Researcher: The surface in question is a patch of strands and neighbouring loops on a CENP-V/GFA domain-containing protein from Alphaproteobacteria, covered by an antibody Fv.

The target sequence: MSRDAIRNAQCSCGQFRLTVRGDPEWVNMCNCYDCQRRSGSAFHIAGFFREEQVLENEGDRTLYRRPTNEGRTLDLEFCPVCGVSLLFRVKLRPGMVAIHAGCFADRDFPAPDKIWFAHRAHPWVVLPPGENMTPPPE

The starting Fv: VH: EVQLQQSGPELVKPGASVKISCKASGYTFTDYRINWVKQSPEKSLEWIGEMIPRIGKATYNQNFKAKATLTVDQSSSTAYMQLKSLTSEDSAVYYCARPLNPNGKPLALGMEVWGTGTTVTVSS VL: DIQMTQSPASLSASVGATVTITCRTSENVKILVAWYQQRQGKSPQLLVYAADFLADGVPSRFSGSGSGTQYSLKINSLQSEDVARYYCQHLKKRPYTFGGGTQLEIK

Structure prediction before any mutation:
Amino acid sequence: MSRDAIRNAQCSCGQFRLTVRGDPEWVNMCNCYDCQRRSGSAFHIAGFFREEQVLENEGDRTLYRRPTNEGRTLDLEFCPVCGVSLLFRVKLRPGMVAIHAGCFADRDFPAPDKIWFAHRAHPWVVLPPGENMTPPPE
Amino acid sequence: EVQLQQSGPELVKPGASVKISCKASGYTFTDYRINWVKQSPEKSLEWIGEMIPRIGKATYNQNFKAKATLTVDQSSSTAYMQLKSLTSEDSAVYYCARPLNPNGKPLALGMEVWGTGTTVTVSS
Amino acid sequence: DIQMTQSPASLSASVGATVTITCRTSENVKILVAWYQQRQGKSPQLLVYAADFLADGVPSRFSGSGSGTQYSLKINSLQSEDVARYYCQHLKKRPYTFGGGTQLEIK
């Protein structure tokens, strides 16, 4: 018998959605310039879930693959109707799906516990408490 | 109070069409999908389809694609279902329904709010 | 389409009894099952969602359970107001089909 929270993440128009059980394994806040550009925000926050936590994944989506030189291929999925990017998968993290925290629209969603590229954050951004991660070598 | 108020009973002749309304109140209409359900005289429930009001997108049970058309009017917070080419098999109670919201977030895990029901009787 | 085989079609039990209604699904629905109560002349009311979560305002004598392809609704300490028709529904993938229903009566 499960007592875990049931969470809904969706695009703005609601046609692309995920239903997950439980909390993410961890939550990243990334301040790198690519994450700033691709989110259109001062930073990007995503919760990482195991695939087996996903109860429902439905709706039309467009796949955008961002290549990397080091096997860190990022496969983003976004709503073709409203444009919202909902989730991504990282090749080096098989069995995980990262869901954009904002798509839950839930102020009780867990706070970031891993902070990436803190030195690239806007000076007016107050970083949440969390482990400052060592960026990969350039 | 969250309510789904449906239009009143319809007595119609075979071959006619009917349009059932479902007026939502007490919540933000465009935040939730609206489902439609048929309850036939055999007391069986059948899922007809689902409407996303913000974008006017409907998804249908294949068995109802030729029978039902789902639409919305966002300005009046009203969902509609039109049934065409009516036969005696279409005589039923029809419900609209909205999914549950346990934490202020819509979850497609069950229908929490049901409309008042609209009885359609197709005379032979 | 996912078939929902609900049993029994009807049952009769005394006040205070414990009753169980079951639904078997033709494929794994990953706990995405809801249960409804419909009293005569009324709209359905949600009792249980996600197999075992009790909807707000539903008495604790109702409980749901199950996983995979088999799900159950249990009513402890049956009361006269529990006379109704009960339905399961899956919400795994469209179409979201219902079980055939169970009519509960008091002896």

Modeller: Structures and changes in binding here are all computed, not measured. HC and LC mark the binder's heavy and light chains, each numbered sequentially. Every variant is compared with the parent sequence, the best design up to that point.

Researcher: What does HC Arg33Tyr/LC Ile31Tyr do?

Modeller: It is expected to hurt badly. In the parent, HC Arg33 forms a salt bridge with target Glu58 and hydrogen-bonds to the Gly14 backbone, while LC Ile31 rests against target Arg21 and Leu55. Tyrosine cannot keep that salt bridge, but the variant has no reliable placement, so neither mutation can be singled out.

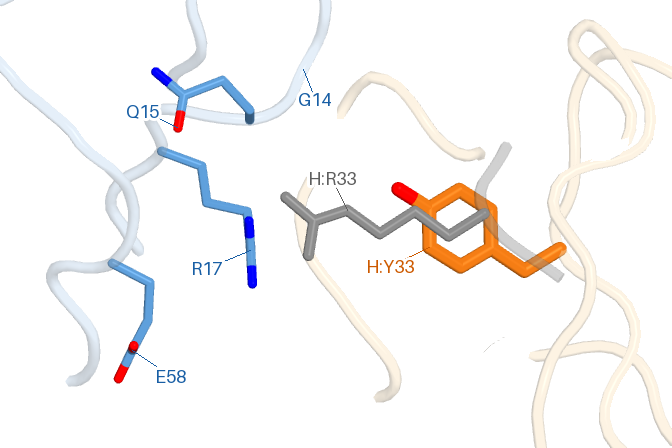
HC Arg33Tyr near target Gly14, Gln15, Arg17 and Glu58, with the old side chain gray, the new one orange and target residues blue. In every panel, a dashed line is a polar contact in that particular model; the discussion ignores those that don't recur across predictions.

Researcher: And HC Pro106Tyr/Ala108Lys?

Modeller: Computed binding drops sharply. These CDR-H3 residues give a backbone hydrogen bond to target Asn8 and a glancing contact with Arg17, respectively. The new arrangement is uncertain; losing proline may loosen the loop, and lysine may repel Arg17.

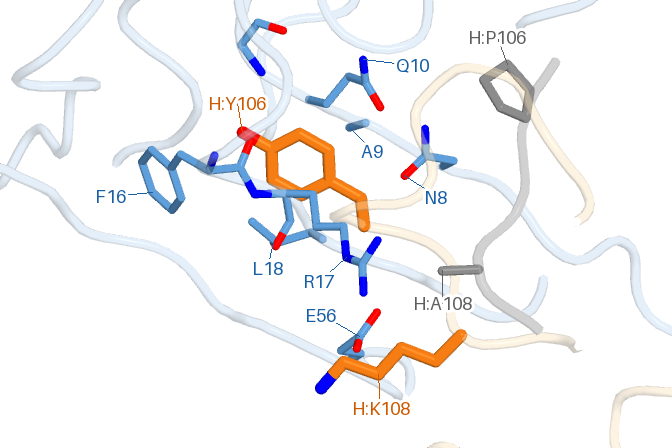
HC Pro106Tyr/Ala108Lys laid onto the parent's pose, near target Asn8, Arg17 and Glu56.

Researcher: How about HC Leu107Phe/LC Leu32Tyr?

Modeller: This is expected to be a much weaker binder. HC Leu107 lies against target Asn8 and LC Leu32 against target Leu55. Aromatic rings may be too bulky here, though no dependable structure shows it.

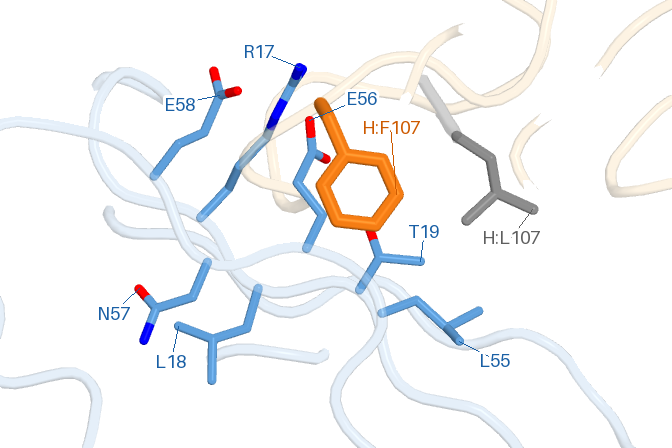
HC Leu107Phe laid onto the parent's pose, near target Arg17, Thr19 and Leu55.

Researcher: HC Ile55Val/LC Ile31Arg?

Modeller: That is predicted to be strongly deleterious. HC Ile55, in CDR-H2, nestles among target Cys13, Gln15 and Val81. Valine could underfill that spot, and LC Arg31 would bring positive charge near target Arg21. Both are inferences, since the docking is unresolved.

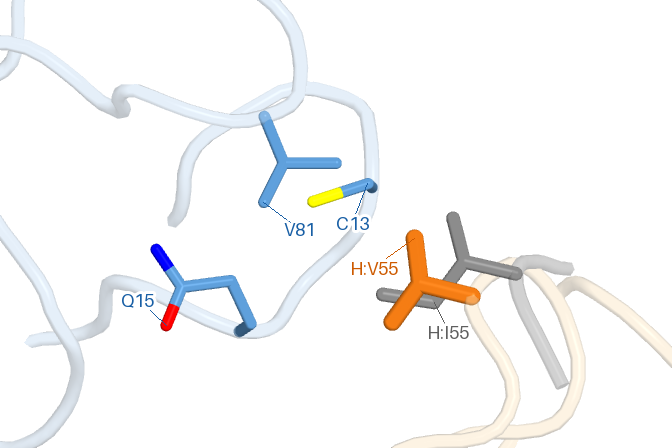
HC Ile55Val with target Cys13, Gln15 and Val81.

Researcher: What about HC Arg54His/Leu109Met?

Modeller: It is computed to be unfavorable. HC Arg54 hydrogen-bonds to the backbone of target Ser12, which the shorter histidine may not reach, and HC Leu109 makes hydrophobic contact with target Ile6. The variant's own contacts are too uncertain to read.

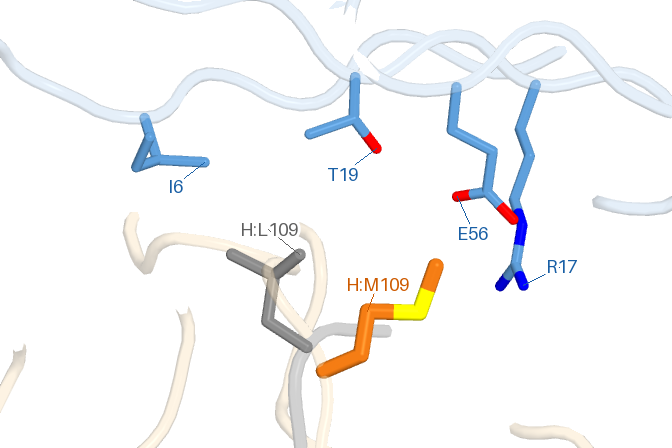
HC Leu109Met with target Ile6, Arg17, Thr19 and Glu56.

Researcher: And HC Ala108Asn/LC Lys92Arg?

Modeller: Computed binding goes up, and this becomes the parent sequence. HC Asn108 sits against target Arg17, which alanine only grazed, plausibly filling space without adding charge. LC Arg92, like the lysine, just brushes target Leu55 and Glu56. HC Lys57 also gains a hydrogen bond to target Gln15. The credit belongs to the pair.

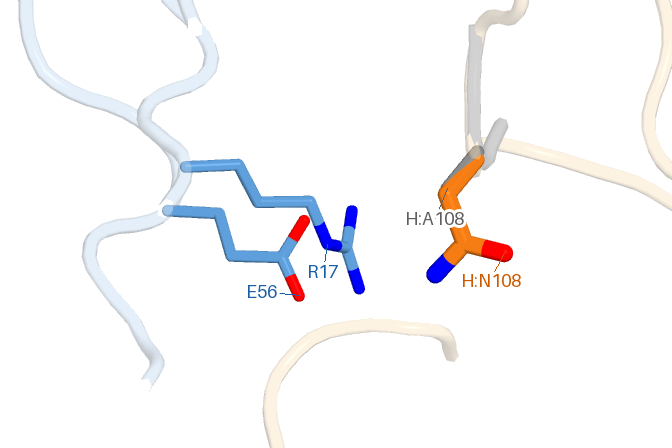
HC Ala108Asn with target Arg17 and Glu56.

Researcher: How does HC Asn108Arg/LC Phe53Tyr fare?

Modeller: It is expected to hurt a great deal. In the parent, HC Asn108 meets target Arg17, and LC Phe53, in CDR-L2, covers target Arg3 and Ile6. No trustworthy complex emerges. As with lysine earlier, a positive charge at HC 108 may repel Arg17, though neither was tried alone.

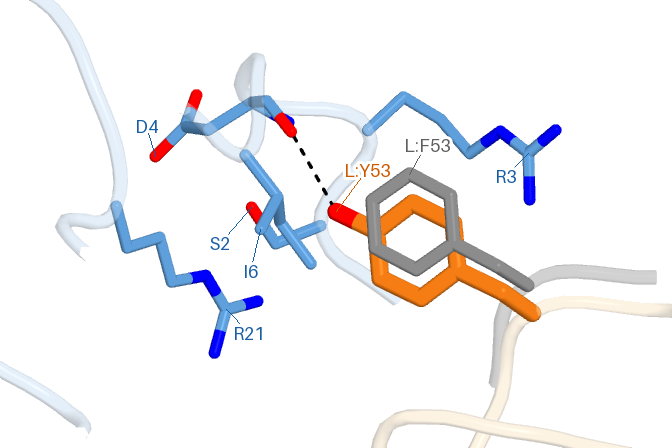
LC Phe53Tyr with target Arg3, Asp4, Ile6 and Arg21.

Researcher: LC Leu32Ile/Leu91Met?

Modeller: This is expected to be a weaker binder. LC Ile32 keeps the contact with target Leu55, and LC Met91, like the leucine, scarcely reaches target Glu56. Elsewhere, HC Arg33 loses its salt bridge to target Glu58, while HC Glu50 no longer crowds that same acid. A small shift of the interface may be responsible.

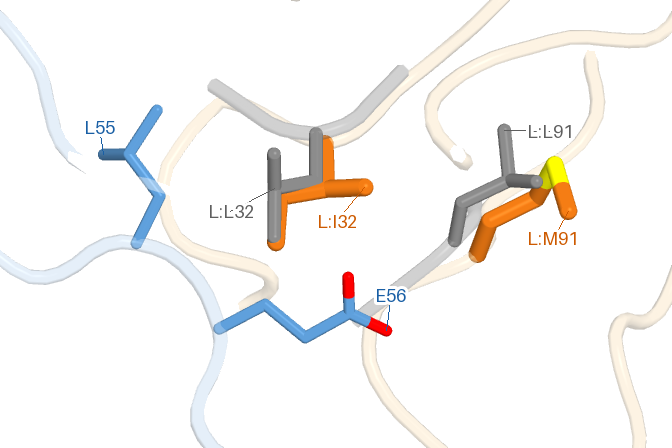
LC Leu32Ile/Leu91Met with target Leu55 and Glu56.

Researcher: What happens with HC Ile52Tyr/Leu107Ser?

Modeller: Computed binding falls steeply. In this parent, HC Ile52 leans on target Gln15 and HC Leu107 on target Ile6. Tyrosine may crowd the first site and serine may give up contact at the second, but the variant cannot be placed with confidence.

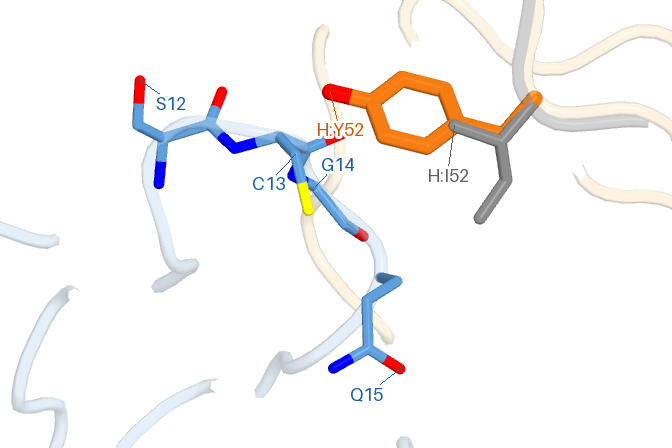
HC Ile52Tyr laid onto the parent's pose, near target Ser12, Cys13, Gly14 and Gln15.

Researcher: And HC Leu107Ser/LC Arg94Lys?

Modeller: That is predicted to be beneficial, and both mutations carry forward. HC Ser107 leaves target Ile6 and lightly touches Asn8. LC Lys94, in CDR-L3, keeps the salt bridge to target Glu58 without arginine's close approach to positively charged Arg17. New hydrogen bonds join HC Asn108 to target Glu56 and LC Lys30 to the target Val54 backbone. With serine tolerated here, HC Tyr52 looks the likelier problem in the previous variant.

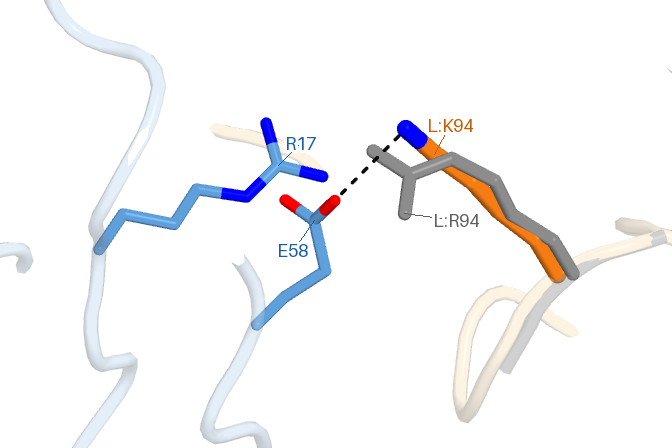
LC Arg94Lys with target Arg17 and Glu58.

Researcher: What about LC Leu54Met/Lys94Arg?

Modeller: Computed binding goes down. Neither residue at LC 54 holds a steady contact. LC Arg94 still pairs with target Glu58 but again crowds Arg17. HC Arg33 loses contact with target Arg17, and LC Tyr96 its hydrogen bond to target Glu56, apparently outweighing new CDR-L2 contacts with target Arg3. This suggests lysine fits the charged cluster better.

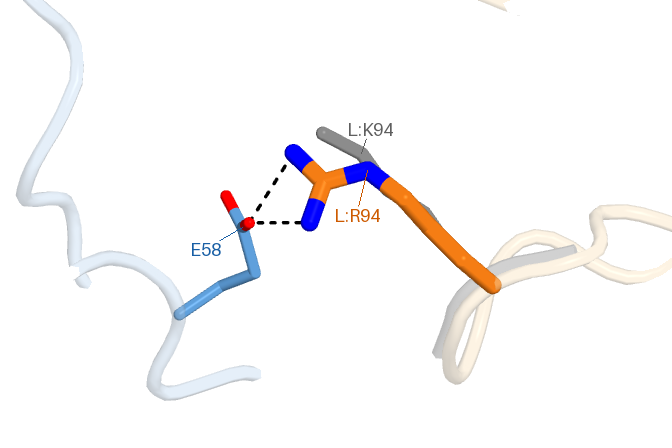
LC Lys94Arg with target Glu58.

Researcher: HC Pro102Tyr/LC Phe53Arg?

Modeller: It is expected to help, and becomes the parent sequence. HC Pro102 had no lasting contact, whereas tyrosine lies against target Ile6. LC Arg53 keeps phenylalanine's contact with Ile6 and also reaches target Asp4, hydrogen-bonding to its backbone. Arginine's long stem and polar tip plausibly suit these nonpolar and acidic neighbours. Further hydrogen bonds link HC Arg33 to the target Gln15 backbone and HC Ser107 to target Asn8.

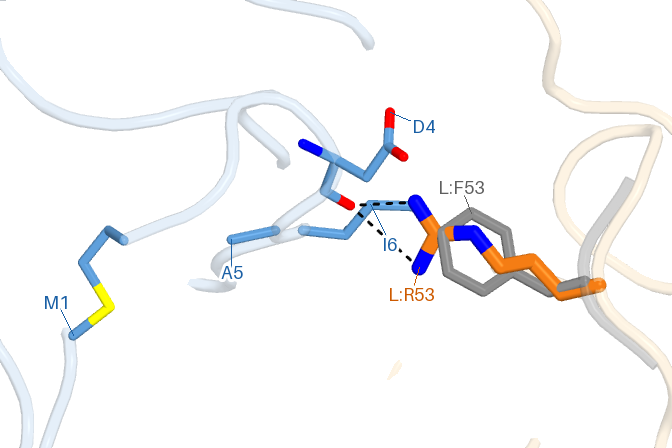
LC Phe53Arg with target Met1, Asp4, Ala5 and Ile6.

Researcher: How about LC Arg53Tyr/Lys94Arg?

Modeller: This is computed to be unfavorable. LC Tyr53 keeps the backbone bond to target Asp4 and the Ile6 contact, but rests on Arg3 instead of Asp4. LC Arg94 retains the bridge to target Glu58. HC Tyr102 gains a bond to the target Ile6 backbone, yet HC Glu50 loses a salt bridge with target Arg17 and HC Arg33 its bond to target Gln15. Arginine at LC 94 again accompanies a disturbed charged cluster, though either mutation could contribute.

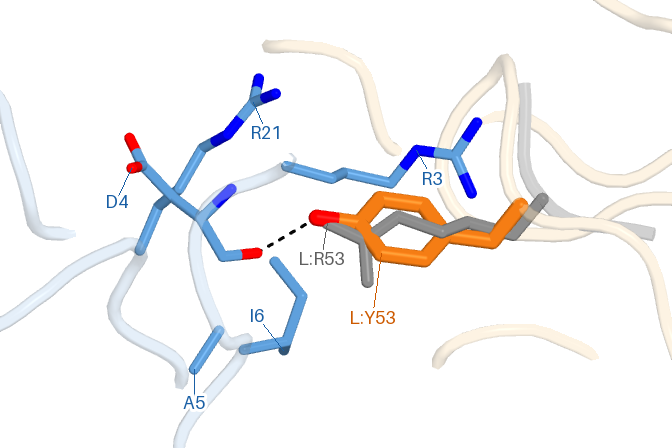
LC Arg53Tyr with target Arg3, Asp4, Ala5, Ile6 and Arg21.

Researcher: And HC Ile55Thr/Ser107Lys?

Modeller: It is predicted to be deleterious. Smaller, more polar HC Thr55 keeps target Cys13 but loses Gln15 and Val81. HC Lys107 trades serine's hydrogen bond with target Asn8 for one to the Ile6 backbone, and HC Tyr102 no longer lies against Ile6. The lost packing probably matters.

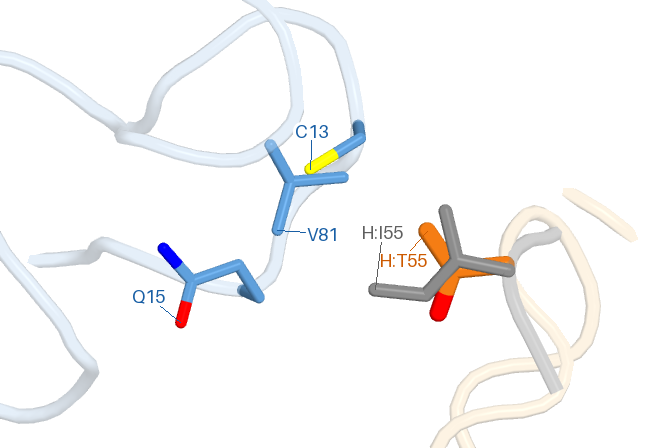
HC Ile55Thr with target Cys13, Gln15 and Val81.

Researcher: What does HC Lys105Arg/LC Leu32Ala do?

Modeller: It is expected to hurt. HC Arg105 swaps lysine's contact and backbone bond with target Ala105 for a salt bridge to Asp106. LC Ala32 no longer reaches target Leu55, and LC Lys30 loses it too. HC Leu109 picks up target Thr19 and Leu55, and HC Tyr102 bonds to the target Ile6 backbone, but these gains seemingly fail to compensate.

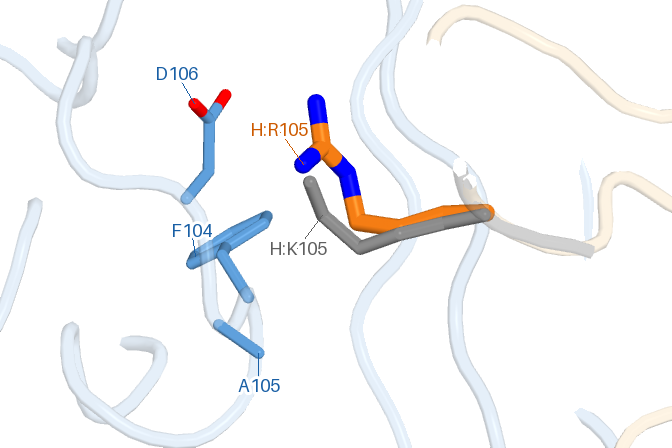
HC Lys105Arg with target Phe104, Ala105 and Asp106.

Researcher: Which design comes out best overall?

Modeller: The one with HC Pro102Tyr/Leu107Ser/Ala108Asn and LC Phe53Arg/Lys92Arg/Arg94Lys. It is expected to be a much stronger binder than the start, and its interface is confidently predicted.

Its sequence: VH: EVQLQQSGPELVKPGASVKISCKASGYTFTDYRINWVKQSPEKSLEWIGEMIPRIGKATYNQNFKAKATLTVDQSSSTAYMQLKSLTSEDSAVYYCARPLNYNGKPSNLGMEVWGTGTTVTVSS VL: DIQMTQSPASLSASVGATVTITCRTSENVKILVAWYQQRQGKSPQLLVYAADRLADGVPSRFSGSGSGTQYSLKINSLQSEDVARYYCQHLRKKPYTFGGGTQLEIK

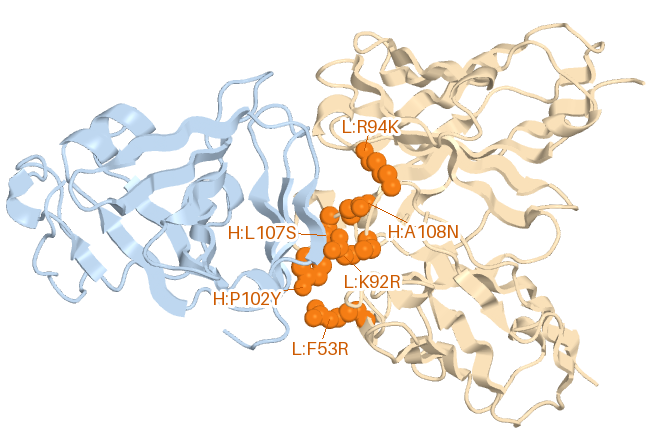
The whole final complex, target pale blue and binder pale orange, with side chains that differ from the start as orange spheres.

Researcher: So what does this target want from a binder?

Modeller: The predictions favor a balanced polar network around target Arg17, Glu56 and Glu58: HC Arg33 and LC Lys94 pairing with Glu58, HC Glu50 with Arg17, and neutral HC Asn108 and LC Tyr96 supplying hydrogen bonds.

Around it, they favor well-fitted aliphatic side chains: HC Ile52 and Ile55 at the target's Gln15 loop, and LC Ile31 and Leu32 at target Leu55. Target Ile6 suits cover from HC Tyr102, HC Leu109 and LC Arg53, which also reaches Asp4. Target Asn8 suits a small polar partner, HC Ser107.

They disfavor positive charge at HC 108, a return to arginine at LC 94, smaller residues at HC 55 or LC 32, and tyrosine at HC 33, HC 52, LC 31 or LC 32. Mutations always came in pairs, so each single-position preference remains an inference.